# A minibinder for the anti-sigma F factor antagonist

The starting design is a 64-residue minibinder with a helix and four strands, and it has no reliable modelled position on its target, the anti-sigma F factor antagonist from Bacillota. All structures and binding outcomes here come from computation, and none has been measured.

Target sequence: MLLETEKVDNSLIVKIKGELDLLTAETFRNLVERAITAEKAQHLILDLEHVDFIDSSGLGVILGRYRRIREQGGNMAIVGVKPHVKRVLELAGILGIVKVYHQTEQALQEVN

Starting binder: MTIEEALELVYKEAKSEDLTKTKDGKDSLAYYIEYKTKDLTYIFKVYKKKKGRIVIAVNIKKNQ

In silico complex, binder last:
């Protein structure tokens, strides 16, 4: 798993490559939480374009980040997602609460 | 975020008795942190890209 972070305005952009599953989910959760706190970010943008697989552990941490951001009055968006991963997110109900955009610039506008 | 702040995040995540820190050569300001548990080895690479982007790469391997 590769994780990149960047703060733009009040948003933390987190890019993930590889798998978000039982092996990687806790590490992802902890590093993202620490980055939100260290950067004092209000909003979260997940770039999932290069994520190949998400299981129930991965879905749980995404929902957990959504609740965490909403508790501080922020918004969450997803940028990019492979078709099969998008279907998994849809079946889990995540697309009912988090919108998907094609471009980071669109997500940055929409979370503010 | 500075590279030092990013290293602190990785150290808190590692929670390792056998934590190893190595600075990658002159041409790269990358830090390698190895964290070994009973069953798994985590290799973190932390570096800063241009414009201040922090990259945290983690490789997770089974021990033998």
């Amino acid at each position: 798993m590769l994780l990149e972070t960047e703060k733009v305005d009040n948003s933390l952009i987190v890019k993930i490559k590889g798998e978000l599953d039982l092996l990687t989910a806790e590490t992802f959760r902890n590093l993202v939480e620490r980055a939100i706190t260290a950067e004092k970010a209000q909003h979260l943008i997940l770039d999932l374009e290069h994520v190949d697989f998400i299981d129930s552990s991965g879905l749980g941490v995404i929902l957990g980040r959504y609740r965490r951001i909403r508790e501080q009055g922020g918004n969450m968006a997803i940028v990019g997602v492979k078709p099969h991963v998008k279907r998994v997110l849809e079946l889990a109900g995540i697309l009912g609460i988090v919108k998907v955009y094609h471009q980071t610039e669109q997500a940055l506008q929409e979370v503010n | 975020m500075t590279i030092e702040e990013a290293l602190e995040l990785v150290y808190k995540e590692a929670k390792s008795e056998d934590l190893t820190k190595t600075k990658d050569g002159k041409d790269s300001l990358a830090y390698y942190i190895e964290y070994k548990t009973k069953d798994l080895t985590y290799i973190f690479k932390v570096y800063k890209k241009k414009k201040g982007r922090i990259v945290i790469a983690v490789n997770i391997k089974k021990n033998q």

Each design is compared with the baseline, the best so far. Residues belong to the binder unless marked as the target's.

## The helix and the fourth strand

What happens with lysine in place of Glu13, a helix residue with no dependable contacts?

Result: The design scores about level with the start, which remains the baseline. Reversing this charge still leaves the binder without a settled position.

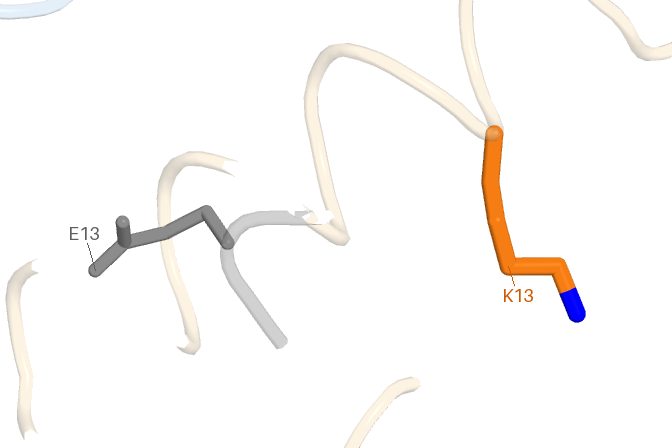
Lysine in place of Glu13, with the old side chain gray and the new one orange; target residues, blue in the close-ups, are too distant to appear. Each close-up shows one of several predicted models, with close polar atoms joined by dashes; the discussion ignores those that don't recur across predictions.

What about glutamate in place of helix residue Lys12 and valine in place of fourth-strand Ile56, neither of which has an established partner?

Result: This design is predicted to bind much more tightly and becomes the baseline. Glu12 forms a salt bridge with target Arg34, and Val56 makes backbone hydrogen bonds with target Thr5. The binder now pairs strand to strand, with its helix against a target helix. Removing a positive charge near Arg34 may help, though the swaps come together.

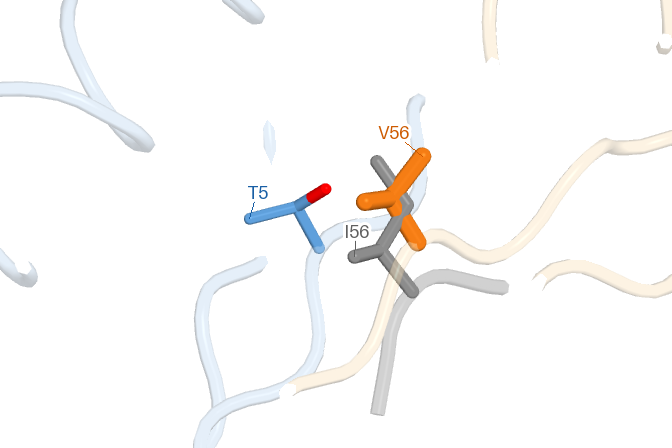
Valine in place of Ile56, with target Thr5.

Arg53 lies against target Glu6 and Val8, forming a salt bridge with the former, and Ala57 touches target Glu4. How do leucine in place of Arg53 and methionine in place of Ala57 fare?

Result: The pair is predicted to be very damaging, and no reliable binding position survives. Both swaps put greasy side chains beside target glutamates, a plausible mismatch, but either could be responsible.

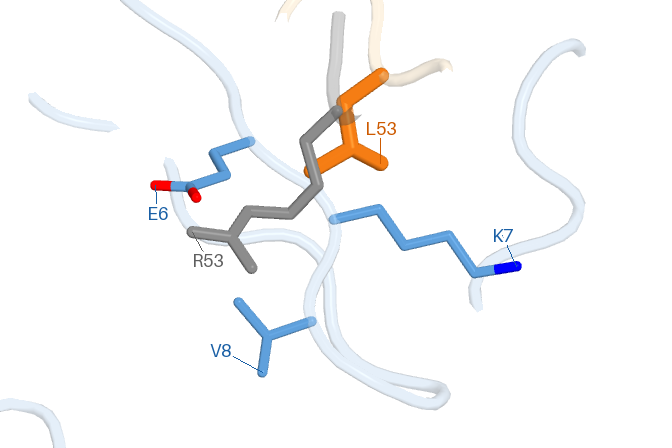
Leucine in place of Arg53, with target Glu6, Lys7 and Val8.

Leu9 rests on target Arg34, while Val58 pairs its backbone with target Leu3 and touches target Leu3 and Leu31. What follows from lysine in place of Leu9 and tyrosine in place of Val58?

Result: The design scores far below the baseline and cannot be placed with confidence. Lysine could repel the arginine, and the tyrosine ring could crowd the leucines.

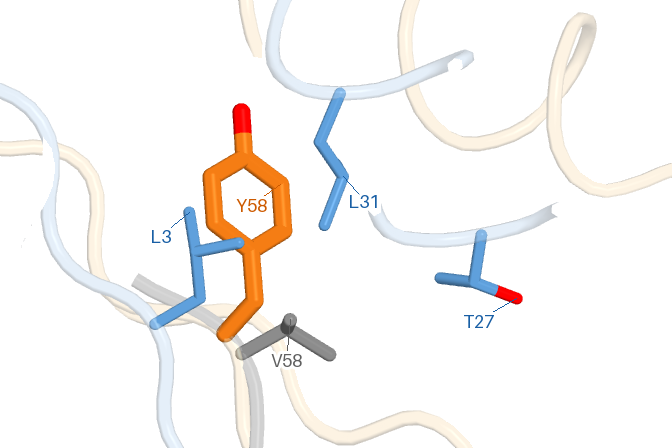
Tyrosine in place of Val58, with target Leu3, Thr27 and Leu31.

## Along the paired strands

What does leucine in place of Val58 do alone, at that contact with target Leu3 and Leu31?

Result: Predicted binding is much weaker. Leu58 keeps valine's contacts, but the helix rearranges its own: Leu7 meets target Asn30 and Leu31, while Leu9 leaves target Arg34 and Met1 leaves target Glu39. The longer side chain may disturb how the helix sits.

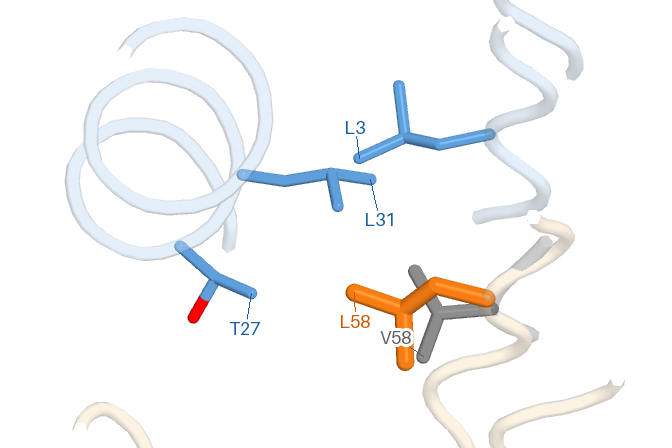
Leucine in place of Val58, with target Leu3, Thr27 and Leu31.

How does asparagine do in place of Arg53, the salt-bridge partner of target Glu6?

Result: The swap is predicted to be advantageous and joins the baseline. Asn53 hydrogen-bonds to target Glu6 and the backbone of target Lys7, and Glu17 gains contact with target Thr27. A short polar side chain seems to suit this spot better than a long charged one.

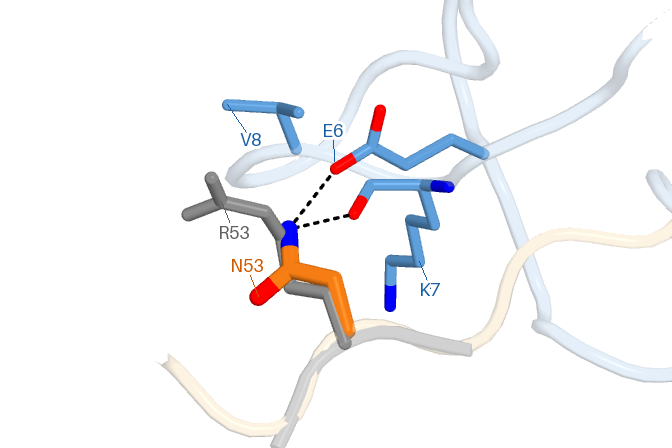
Asparagine in place of Arg53, with target Glu6, Lys7 and Val8.

## Across the target's helix and strand

Glu12 pairs with target Arg34, and third-strand Tyr42 only grazes target Thr27. What comes of tyrosine in place of Glu12 and leucine in place of Tyr42?

Result: Together they are expected to hurt badly. Tyr12 finds no lasting partner, Leu42 still only grazes Thr27, and the binder shifts, taking Leu9 off target Arg34 and Ala38. The lost acid may matter, but so may the lost ring at 42.

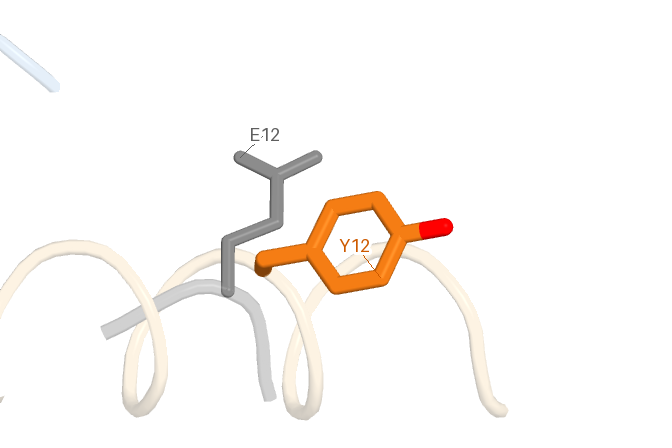
Tyrosine in place of Glu12, with no target residue near enough to show.

With Asn53 present, what is the effect of leucine in place of Val58, which touches target Leu3 and Leu31?

Result: It scores far below the baseline. Leu58 holds on to target Leu3 but loses Leu31, and Met1 and Leu9 again give up contacts. Asn53 apparently does not make room for it.

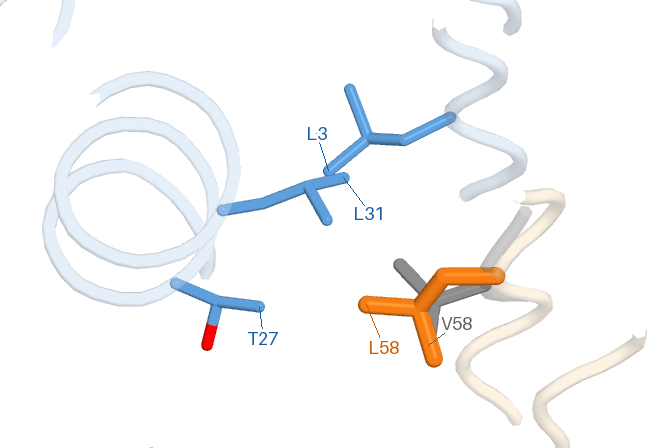
Leucine in place of Val58 in the Asn53 design, with target Leu3, Thr27 and Leu31.

Val56 and Ile60 make backbone hydrogen bonds with target Thr5 and Met1, respectively, and Ile60 also touches target Thr27. What about asparagine in place of Val56 and tyrosine in place of Ile60?

Result: The design is predicted to bind far more weakly, with no dependable position on the target. Asparagine favors strands less than valine does, and tyrosine adds bulk, so either might upset the pairing.

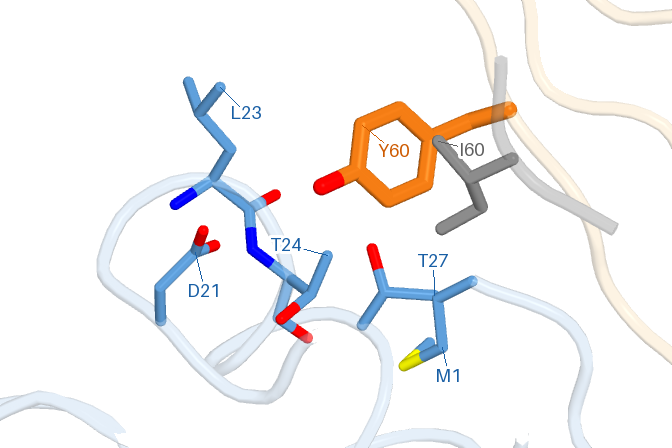
Tyrosine in place of Ile60, with target Met1, Asp21, Leu23, Thr24 and Thr27.

Glu13 lies against target Asn30, Leu31 and Arg34, with a hydrogen bond to the first and a salt bridge to the last. Asn59 touches target Leu2. How do valine in place of Glu13 and aspartate in place of Asn59 fare?

Result: The pair is expected to help, and both swaps carry forward. Val13 sits against target Asn30 and Leu31, Asp59 keeps the Leu2 contact, and Ser16 moves its hydrogen bond from target Arg34 to Asn30. Neither position 12 nor 13 now forms a salt bridge with Arg34, so those bridges seem dispensable. A nonpolar neighbor may suit Leu31 better, although Asp59 could also contribute.

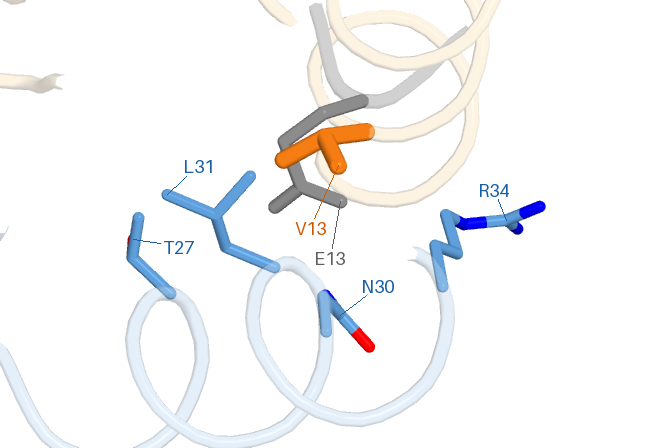
Valine in place of Glu13, with target Thr27, Asn30, Leu31 and Arg34.

What happens with isoleucine back in place of Val56, the backbone partner of target Thr5?

Result: The swap is predicted to be tolerated, and the baseline keeps valine. Ile56 preserves the pairing and reaches target Leu31, for no clear gain. This hints that Glu12 drove the early improvement, though the binder has changed since.

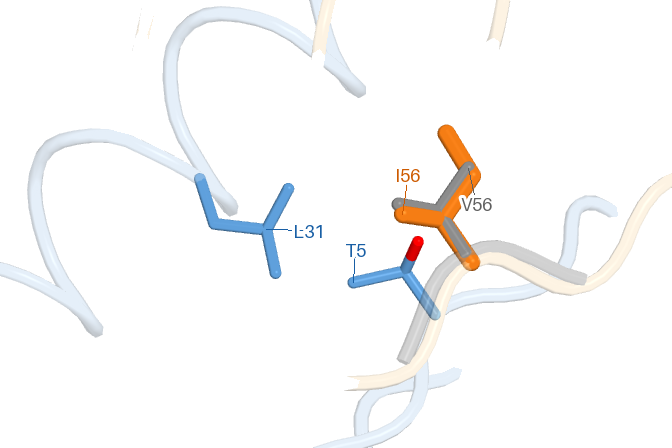
Isoleucine in place of Val56, with target Thr5 and Leu31.

Glu17 hydrogen-bonds to target Thr27 and Asn30 while lying near the like charge of target Glu26; Val58 pairs with target Leu3. What follows from aspartate in place of Glu17 and leucine in place of Val58?

Result: The design falls far below the baseline and docks differently. Asp17 has no stable contact, and Leu58 pairs with target Met1 instead. Aspartate may be too short, but Leu58 alone has already caused large predicted losses.

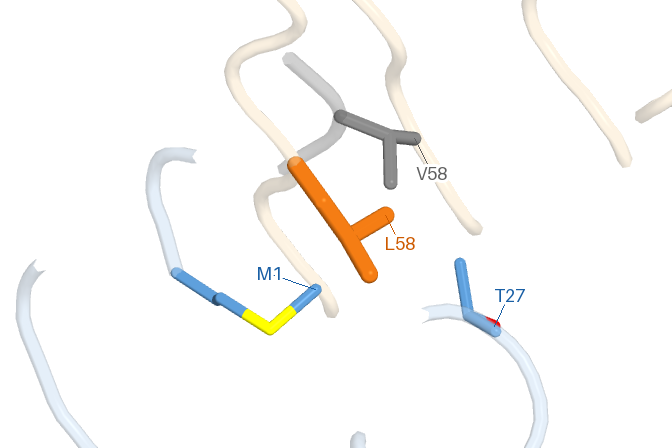
Leucine in place of Val58, with target Met1 and Thr27.

On this baseline, how does leucine in place of Val58, against target Leu3, do by itself?

Result: Predicted binding again weakens sharply. Leu58 adds contact with target Leu31, but Leu9 loses target Arg34 and Ala35, and Glu4 approaches the like-charged target Glu26. The local gain seems to cost the helix its fit.

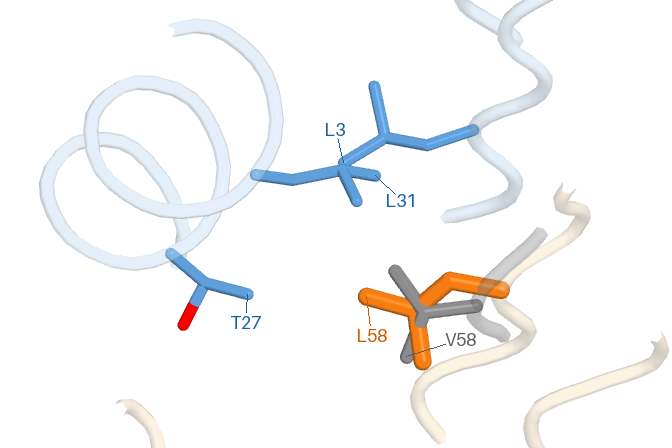
Leucine in place of Val58 in the Val13 design, with target Leu3, Thr27 and Leu31.

## The sheet and its neighbors

First-strand Lys21 has no regular target contact, and Ala57 touches target Glu4. What about leucine in place of Lys21 and isoleucine in place of Ala57?

Result: The design scores about the same as the baseline and is not kept. Leu21 stays out of the interface, while Ile57 touches target Leu2 as well as Glu4. Position 57 apparently has room for a larger nonpolar side chain.

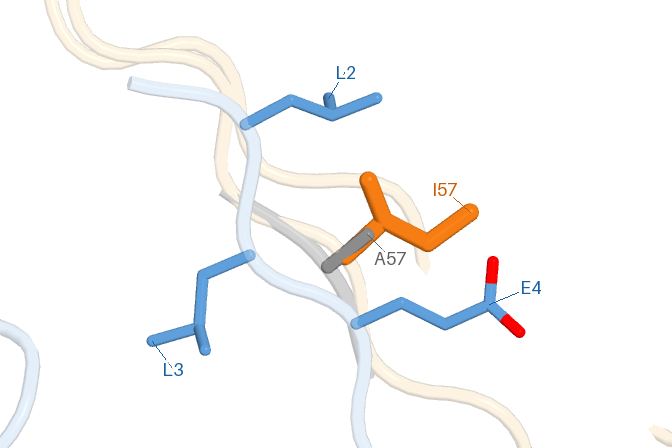
Isoleucine in place of Ala57, with target Leu2, Leu3 and Glu4.

What does arginine do in place of third-strand Lys49, which forms a salt bridge with target Glu6?

Result: It is predicted to be tolerated without benefit, so lysine stays. Arg49 keeps the bridge but nears the positive target Lys15, and Asn53 loses its hydrogen bond to target Lys7. Either basic residue seems adequate.

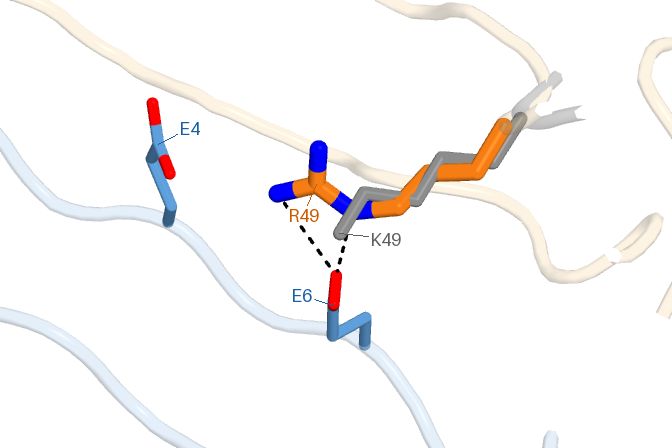
Arginine in place of Lys49, with target Glu4 and Glu6.

Ile54 brushes target Thr5, Glu6 and Glu39, and Val58 pairs with target Leu3. How do valine in place of Ile54 and leucine in place of Val58 fare?

Result: This combination is expected to hurt greatly. Val54 only brushes target Thr5, Leu58 loses the backbone pairing, and Glu17 loses its hydrogen bond to target Thr27. Trimming position 54 does not appear to offset the leucine.

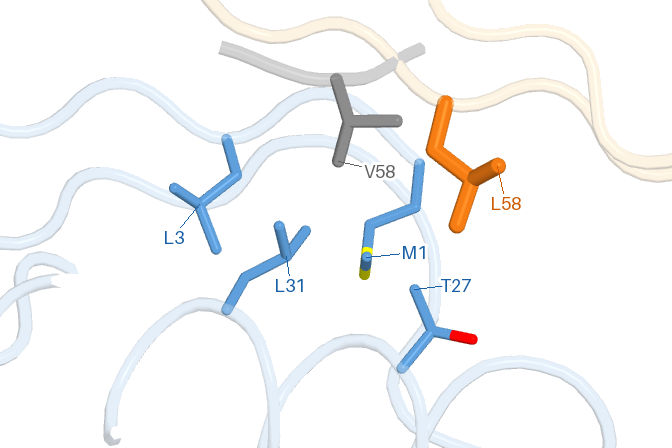
Leucine in place of Val58, with target Met1, Leu3, Thr27 and Leu31.

Ser16 hydrogen-bonds to target Asn30, and Val56 to target Thr5. What comes of aspartate in place of Ser16 and isoleucine in place of Val56?

Result: The design scores below the baseline. Asp16 forms a salt bridge with target Arg34, but the strand slides by two residues: Ile56 pairs with target Leu3, and Lys49 trades target Glu6 for Glu4. Since Ile56 alone is neutral, Asp16 or the combination probably causes the slip.

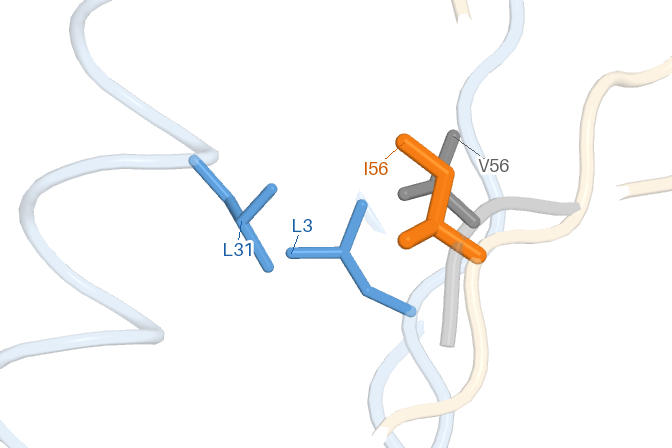
Isoleucine in place of Val56, with target Leu3 and Leu31.

Ala57 touches target Glu4, and Val58 pairs with target Leu3. What happens with isoleucine in place of Ala57 and leucine in place of Val58?

Result: The pair is predicted to be severely damaging. The binder slides, leaving Ile57 on target Leu2 and Leu58 paired with target Met1, and Ser16 loses its hydrogen bond to target Asn30. Given the earlier designs, Leu58 is the likelier cause.

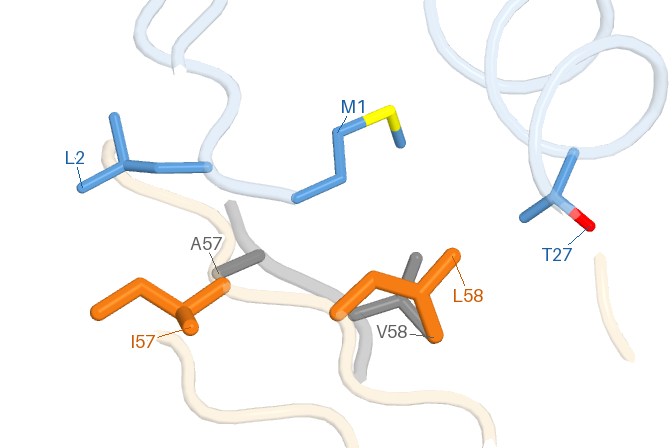
Leucine in place of Val58 and isoleucine in place of Ala57, with target Met1, Leu2 and Thr27.

## The whole interface

The best design carries Glu12, Val13, Asn53, Val56 and Asp59. It has a confidently modelled interface and is predicted to bind far more tightly than the start.

Final binder: MTIEEALELVYEVAKSEDLTKTKDGKDSLAYYIEYKTKDLTYIFKVYKKKKGNIVVAVDIKKNQ

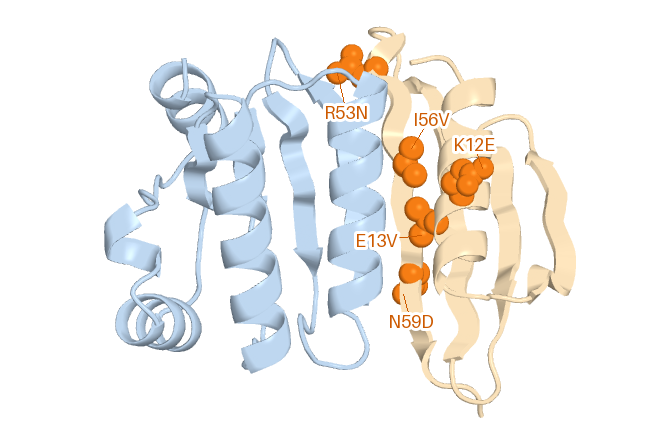
The final complex, with the target pale blue, the binder pale orange and the changed side chains as orange spheres.

The predictions favor a strand whose positions 56, 58 and 60 pair with target Thr5, Leu3 and Met1. Valine or isoleucine serves at 56, while 58 is best left as valine. Near target Glu6, they favor asparagine at 53 and accept lysine or arginine at 49.

Against the target's helix, the favored design offers nonpolar Leu9 to Arg34 and Ala35, acidic Glu12 to Arg34, and compact Val13 to Asn30 and Leu31. Ser16 and Glu17 supply hydrogen bonds around target Asn30 and Thr27. Support for these helix choices comes from combined swaps.

Above all, the predictions argue against a larger side chain at 58, and against extra contacts or salt bridges that come at the price of a displaced helix or a slipped strand.